Scientist: The target is a putative pre-16S rRNA nuclease: MAIITIDRVISHLLSKQTIAGLDLGTKTIGIAISDISLTFSNPRPVIQRKKFTLDALKLIKIFDHENVGVAIIGLPINMDGSNGPRVQATRTFVSNIAMYTKIPFIFWDERLSTIAAQRHLLEIDVSRIKRENRIDSAAAAFILQGALDRIQILRQNHTEG

The starting binder is an antibody Fv: VH: EVQLVQSGAEVKKPGSSVKVSCKASGGDTSILGINWVRQAPGQGLEWMGGILSSEGTTNYAQKFQGRVTITADESTSTAYMELSSLRSEDTAVYFCARGTQTNPFGLAIWGQGTMVTVSS VL: QSVLTQPPSASGTPGLRVTISCSGSSSDVEDVIINWYQHLPGTAPKLLIHSDDLRPSGVPDRFSGSKSGTSASLAISGLQSEDEADYYCAAFDVDLDSLVFGGGTKLTVL

How does it sit on the target?

Colleague: The structures and binding outcomes here are all computed estimates, with nothing measured. Numbering runs sequentially along each chain, without an antibody scheme.

CDR-H3 lies along the target's Tyr100 to Ile103, where a helix gives way to a loop, and hydrogen bonds to the backbone there. VL covers the target helix running through Thr53, Leu57, Ile60, Lys61, Asp64 and His65. VL Phe92 meets target Tyr100, while VL Asp52 and Asp95 form salt bridges with target Lys61 and Lys51, respectively.

Scientist: What does VH Leu32→Tyr do in CDR-H1?

Colleague: It gives a predicted gain over the start and becomes the current lead. Both residues hydrogen bond to target Lys102 through their own backbone, so the contacts don't explain the advantage of tyrosine.

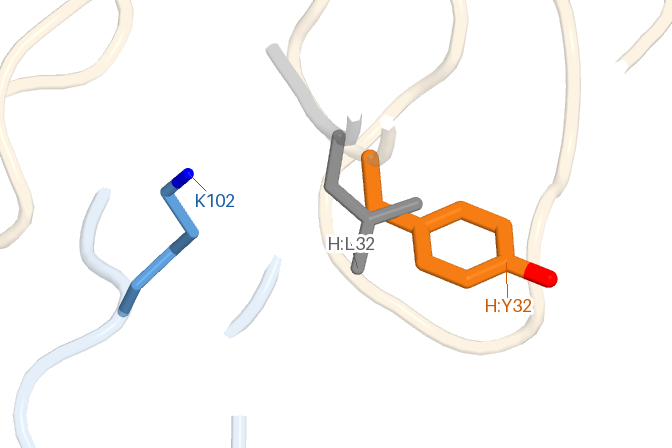
VH Leu32→Tyr beside target Lys102, with the old side chain gray, the new one orange and the target blue. These views use one predicted model apiece and draw its polar contacts as dashes; some don't hold up in repeat predictions, and the text doesn't count them.

Scientist: How about VL Val94→Ala in CDR-L3?

Colleague: That is a predicted loss against the current lead, so valine stays. Valine rests against target Thr53 and Leu57, whereas alanine only grazes Lys51, Thr53 and Leu54. A methyl group is probably too small to cover this patch. Elsewhere, VH Tyr32 loses its backbone bond, and VH Thr102 trades packing against target Asp64 for a hydrogen bond to it.

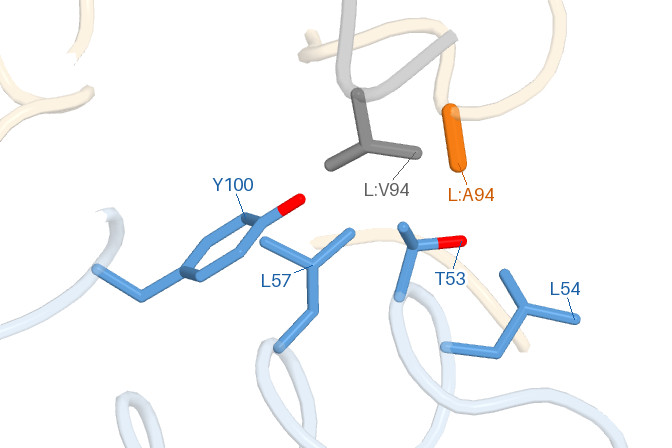
VL Val94→Ala with target Thr53, Leu54, Leu57 and Tyr100.

Scientist: And VH Thr102→Tyr in CDR-H3 together with VL Leu54→Arg in CDR-L2?

Colleague: The pair brings a large predicted loss, and neither is kept. In the current lead, the threonine nestles against target Phe63 and Asp64, its backbone bonded to Thr101, and the leucine lies over target Asp64 and His65. The variant cannot be placed reliably. Tyrosine may be too bulky there, but the arginine could also be responsible.

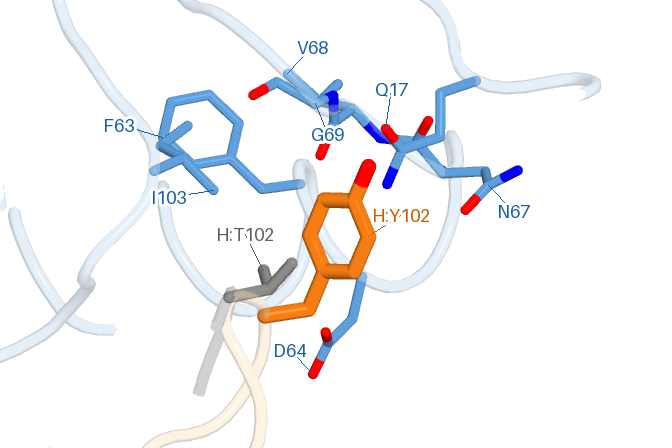
VH Thr102→Tyr laid onto the earlier pose, with target residues including Phe63, Asp64, Val68 and Ile103.

Scientist: What happens with VL Phe92→Val in CDR-L3?

Colleague: A large predicted loss follows, so phenylalanine remains. Its ring sits against target Tyr100, and with valine there is no trustworthy model of the complex. Since this swap comes alone, it suggests that the position needs the reach or broad face of an aromatic ring.

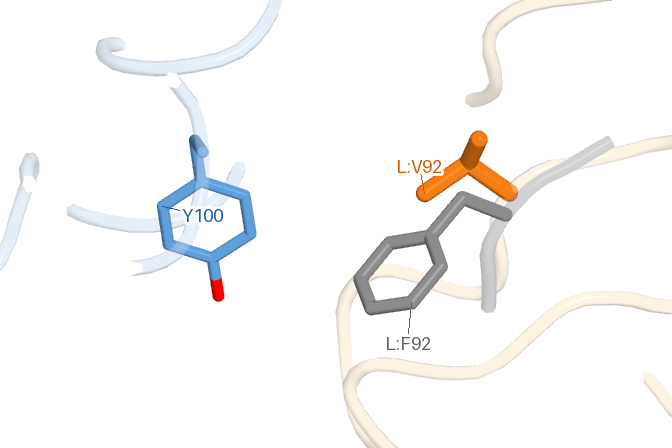
VL Phe92→Val laid onto the earlier pose beside target Tyr100.

Scientist: This step combines VH Leu52→Phe in CDR-H2 and VH Phe105→Ile in CDR-H3. How does it fare?

Colleague: It is dropped as a large predicted loss. Beforehand, VH Leu52 touches target Met99 and VH Phe105 leans on target Tyr100. Afterwards, the binding arrangement is uncertain. Removing another ring from beside Tyr100 is a plausible cause, though this step doesn't separate the swaps.

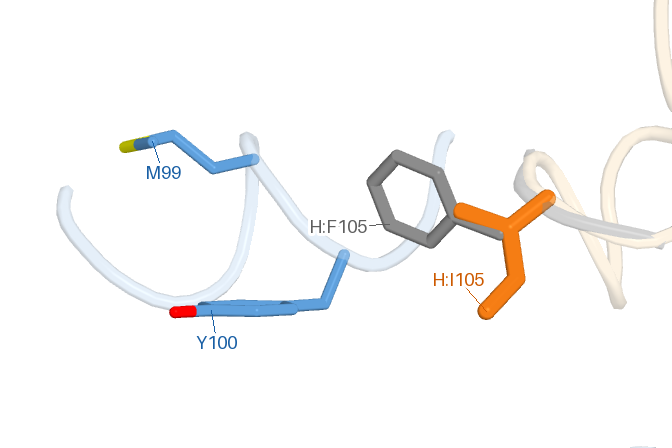
VH Phe105→Ile laid onto the earlier pose, with target Met99 and Tyr100.

Scientist: What about VH Gln101→Pro with VH Asn103→Ser, both in CDR-H3?

Colleague: The predicted loss is large, and the current lead stands. The glutamine's backbone hydrogen bonds with target Thr101, Lys102 and Ile103, while the asparagine contacts target Ile60. No dependable placement emerges for the variant. Proline lacks a backbone NH and restricts loop shape, so it may break that pairing, and the shorter serine may also give up contact.

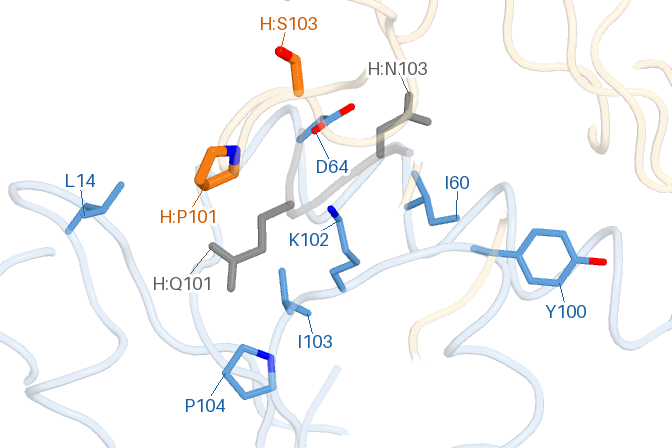
VH Gln101→Pro and Asn103→Ser laid onto the earlier pose, with target residues including Ile60, Lys102 and Ile103.

Scientist: And VH Ser53→Asp in CDR-H2?

Colleague: Serine stays, because this is a large predicted loss. It only brushes target Ala98 and Met99, and the variant's position is unresolved, so the contacts offer little explanation. Perhaps a carboxylate is hard to accommodate near the end of that helix without a charge partner.

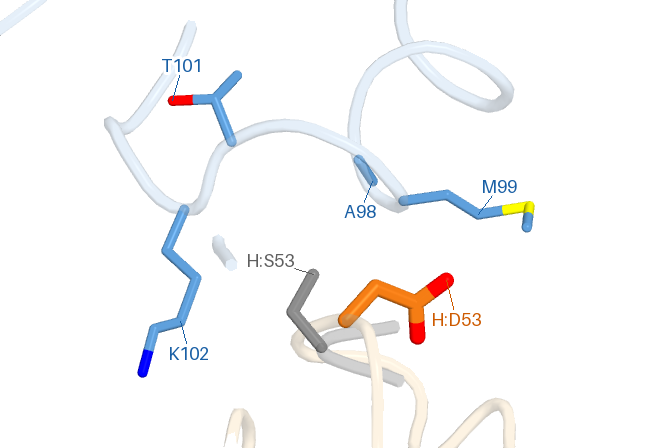
VH Ser53→Asp laid onto the earlier pose, with target Ala98, Met99, Thr101 and Lys102.

Scientist: What comes of VH Ser30→Asp in CDR-H1 plus VH Thr102→Val in CDR-H3?

Colleague: Together they yield a predicted gain and join VH Tyr32 in the current lead. The serine has no stable target contact, but aspartate forms a salt bridge with target Lys102. Valine keeps threonine's contacts with target Phe63, Asp64 and Thr101 and adds packing against Ile103. Replacing a hydroxyl with a methyl at nearly the same size plausibly suits this largely nonpolar spot. Either swap, or both, could account for the gain.

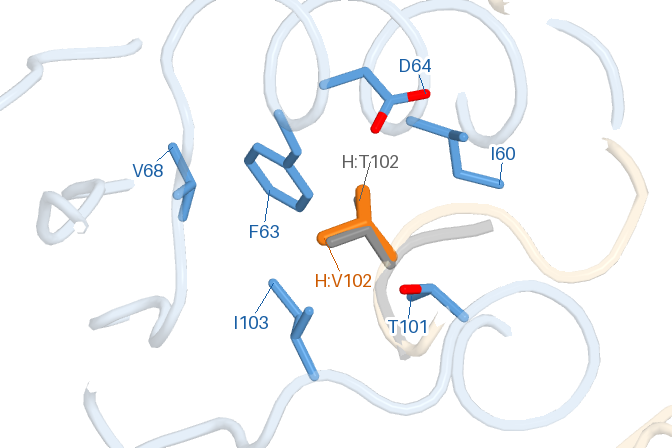
VH Thr102→Val among target Ile60, Phe63, Asp64, Val68, Thr101 and Ile103.

Scientist: How does VL Val94→Leu do in CDR-L3?

Colleague: It produces a large predicted loss and is discarded. Leucine retains contact with target Thr53 and Leu57 and also reaches Tyr100, and VH Asn103 now touches target Asp64. However, VL Asp31 loses its salt bridge to target Lys50, VL Ile33 leaves target Ile60, and VL Asp53 loses its hydrogen bond to target His65. The longer side chain may shift VL along the helix, so an added local contact comes at a wider cost.

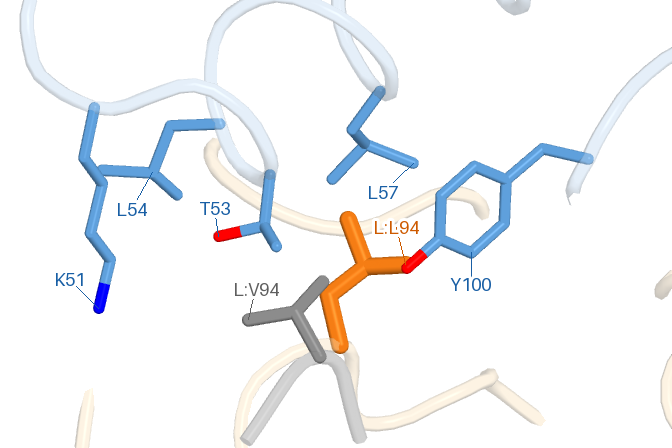
VL Val94→Leu with target Lys51, Thr53, Leu54, Leu57 and Tyr100.

Scientist: And VL Leu54→Gln in CDR-L2?

Colleague: The result is a predicted loss, leaving leucine in place. Leucine covers target Asp64 and His65, while glutamine keeps only His65. New hydrogen bonds, from VH Ser54 to the backbone of target Met1 and from the VL Ser51 backbone to target His65, apparently don't compensate. Even polar target residues have surfaces that a hydrophobic side chain can cover.

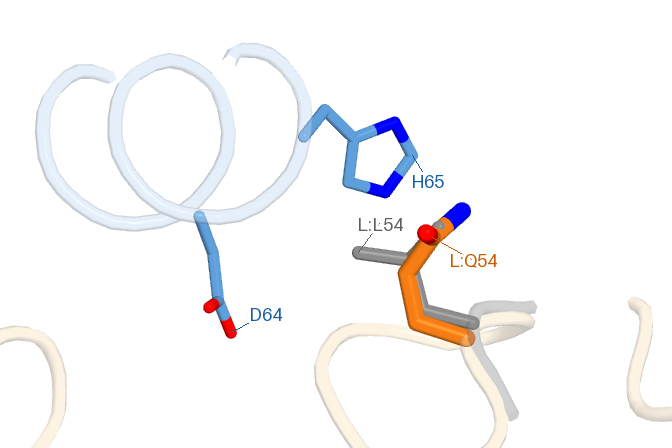
VL Leu54→Gln beside target Asp64 and His65.

Scientist: What about VH Leu52→Phe in CDR-H2 with VH Pro104→Asn in CDR-H3?

Colleague: This step is a predicted gain, and both swaps enter the current lead. Phenylalanine presses against target Met99, which leucine only skims in the preceding lead. Proline simply rests on target Tyr100, whereas asparagine hydrogen bonds to the backbone of target Ala98 and Met99, pairs backbone to backbone with Tyr100, and fits against Met99, Tyr100 and Lys102. Unlike proline, it has donors for the carbonyls typically exposed at a helix end.

Nearby, VH Asn59 reaches target Met99, VH Val102 reaches target Ile60, and VH Gln101 trades a backbone bond with target Thr101 for one with Ile103. VL Val94 lets go of target Leu57. Neither swap earns sole credit, but the tolerance of VH Phe52 here points toward VH Phe105→Ile as the earlier problem.

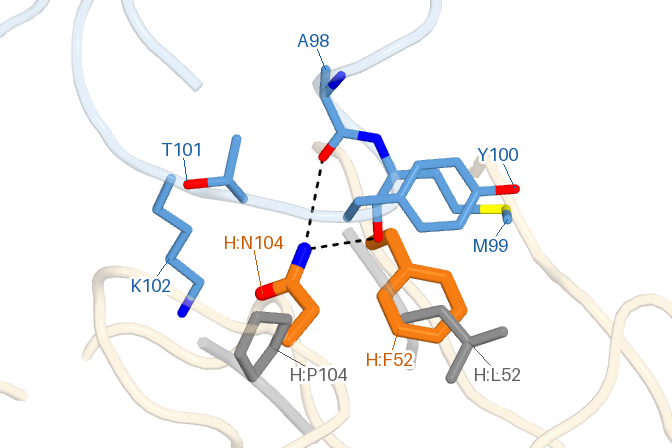
VH Pro104→Asn and Leu52→Phe with target Ala98 through Lys102.

Scientist: What do VL Asp52→Asn in CDR-L2 and VL Asp97→Glu in CDR-L3 do?

Colleague: The prediction is essentially unchanged, so neither is adopted. The asparagine gives up the salt bridge and close packing with target Lys61. VL residue 97 stays peripheral, moving from the fringe of target Met99 and Tyr100 to that of Thr53. Meanwhile, VL Asp31 gains a salt bridge with target Lys58, and VL Lys67 no longer sits near the like charge of target Lys61, which may offset the cost.

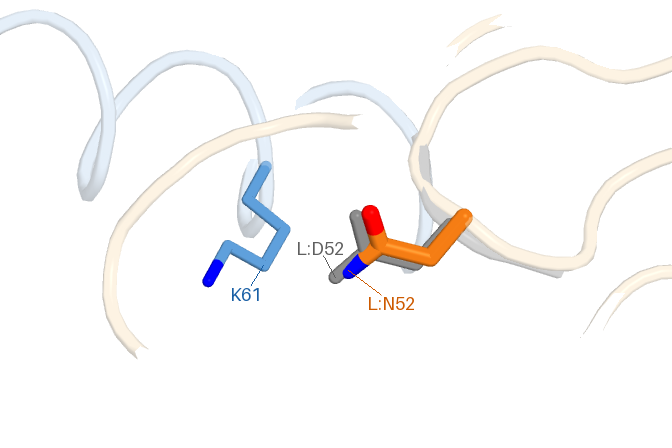
VL Asp52→Asn beside target Lys61.

Scientist: And VH Asn103→Leu in CDR-H3 with VL Leu54→Ser in CDR-L2?

Colleague: They amount to a predicted loss and are left behind. VH Leu103 touches target Ile60 as asparagine does, but VL Ser54 loses target Asp64 and scarcely reaches His65. VH Gln101 also loses a hydrogen bond to the backbone of target Lys102. Reduced coverage at VL 54 would fit the glutamine result, although the VH swap may contribute.

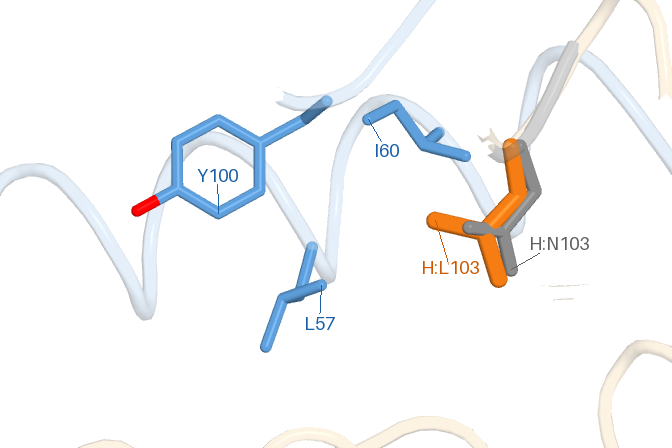
VH Asn103→Leu with target Leu57, Ile60 and Tyr100.

Scientist: How about VH Gln101→Arg in CDR-H3 with VL Ile33→Val in CDR-L1?

Colleague: Predicted binding stays about level, and the current lead is retained. Arginine preserves the backbone pairing with target Lys102 and Ile103, adds hydrogen bonds to the backbone of His12 and Gly69, and extends over Ile103 and Pro104. Valine hardly reaches target Leu57 and Lys61, where isoleucine covers both and Ile60. The effects may cancel.

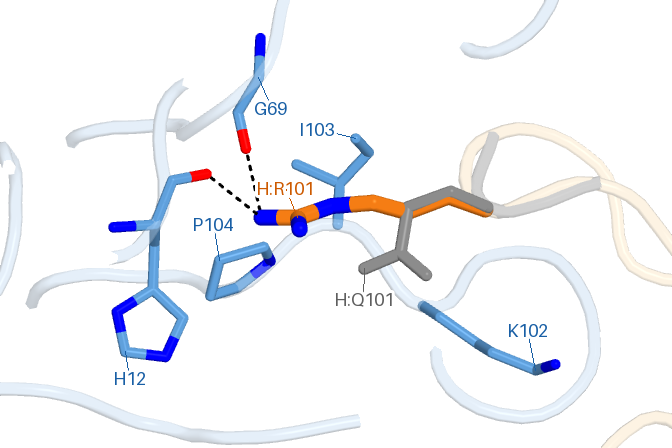
VH Gln101→Arg with target His12, Gly69, Lys102, Ile103 and Pro104.

Scientist: Which design comes out best overall?

Colleague: The one carrying VH Ser30→Asp, Leu32→Tyr, Leu52→Phe, Thr102→Val and Pro104→Asn, with VL unchanged. It shows a large predicted gain over the start and a confidently modelled interface.

Its sequence is: VH: EVQLVQSGAEVKKPGSSVKVSCKASGGDTDIYGINWVRQAPGQGLEWMGGIFSSEGTTNYAQKFQGRVTITADESTSTAYMELSSLRSEDTAVYFCARGTQVNNFGLAIWGQGTMVTVSS VL: QSVLTQPPSASGTPGLRVTISCSGSSSDVEDVIINWYQHLPGTAPKLLIHSDDLRPSGVPDRFSGSKSGTSASLAISGLQSEDEADYYCAAFDVDLDSLVFGGGTKLTVL

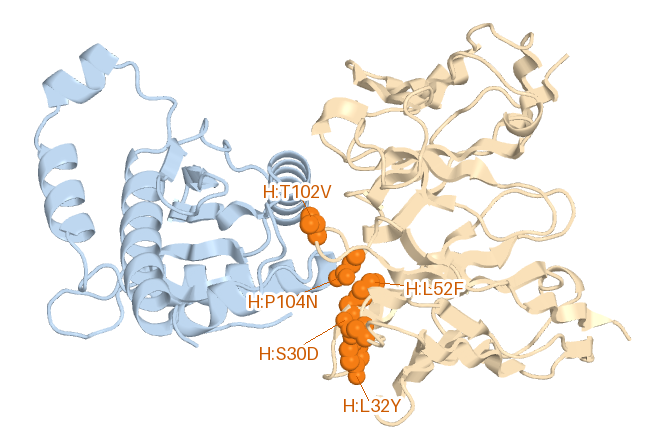
The whole final complex, with the target pale blue, the binder pale orange and side chains that differ from the start as orange spheres.

Scientist: So what does this target want from a binder?

Colleague: The predictions favor a CDR-H3 that bonds to the target's backbone from Ala98 to Ile103, with a backbone free to pair at VH 101, compact valine at VH 102 and asparagine at VH 104. Around it, they favor aromatic rings at VL 92 and probably VH 105 against target Tyr100, phenylalanine at VH 52 on target Met99, an acid at VH 30 facing target Lys102, and tyrosine at VH 32. Several of these preferences rest on paired swaps.

Along the target helix from Thr53 to His65, they favor well-fitted hydrophobic side chains: leucine at VL 54, and valine over both alanine and leucine at VL 94. They argue against aspartate at VH 53, removing the ring at VL 92 and, less certainly, proline at VH 101 or bulk at VH 102.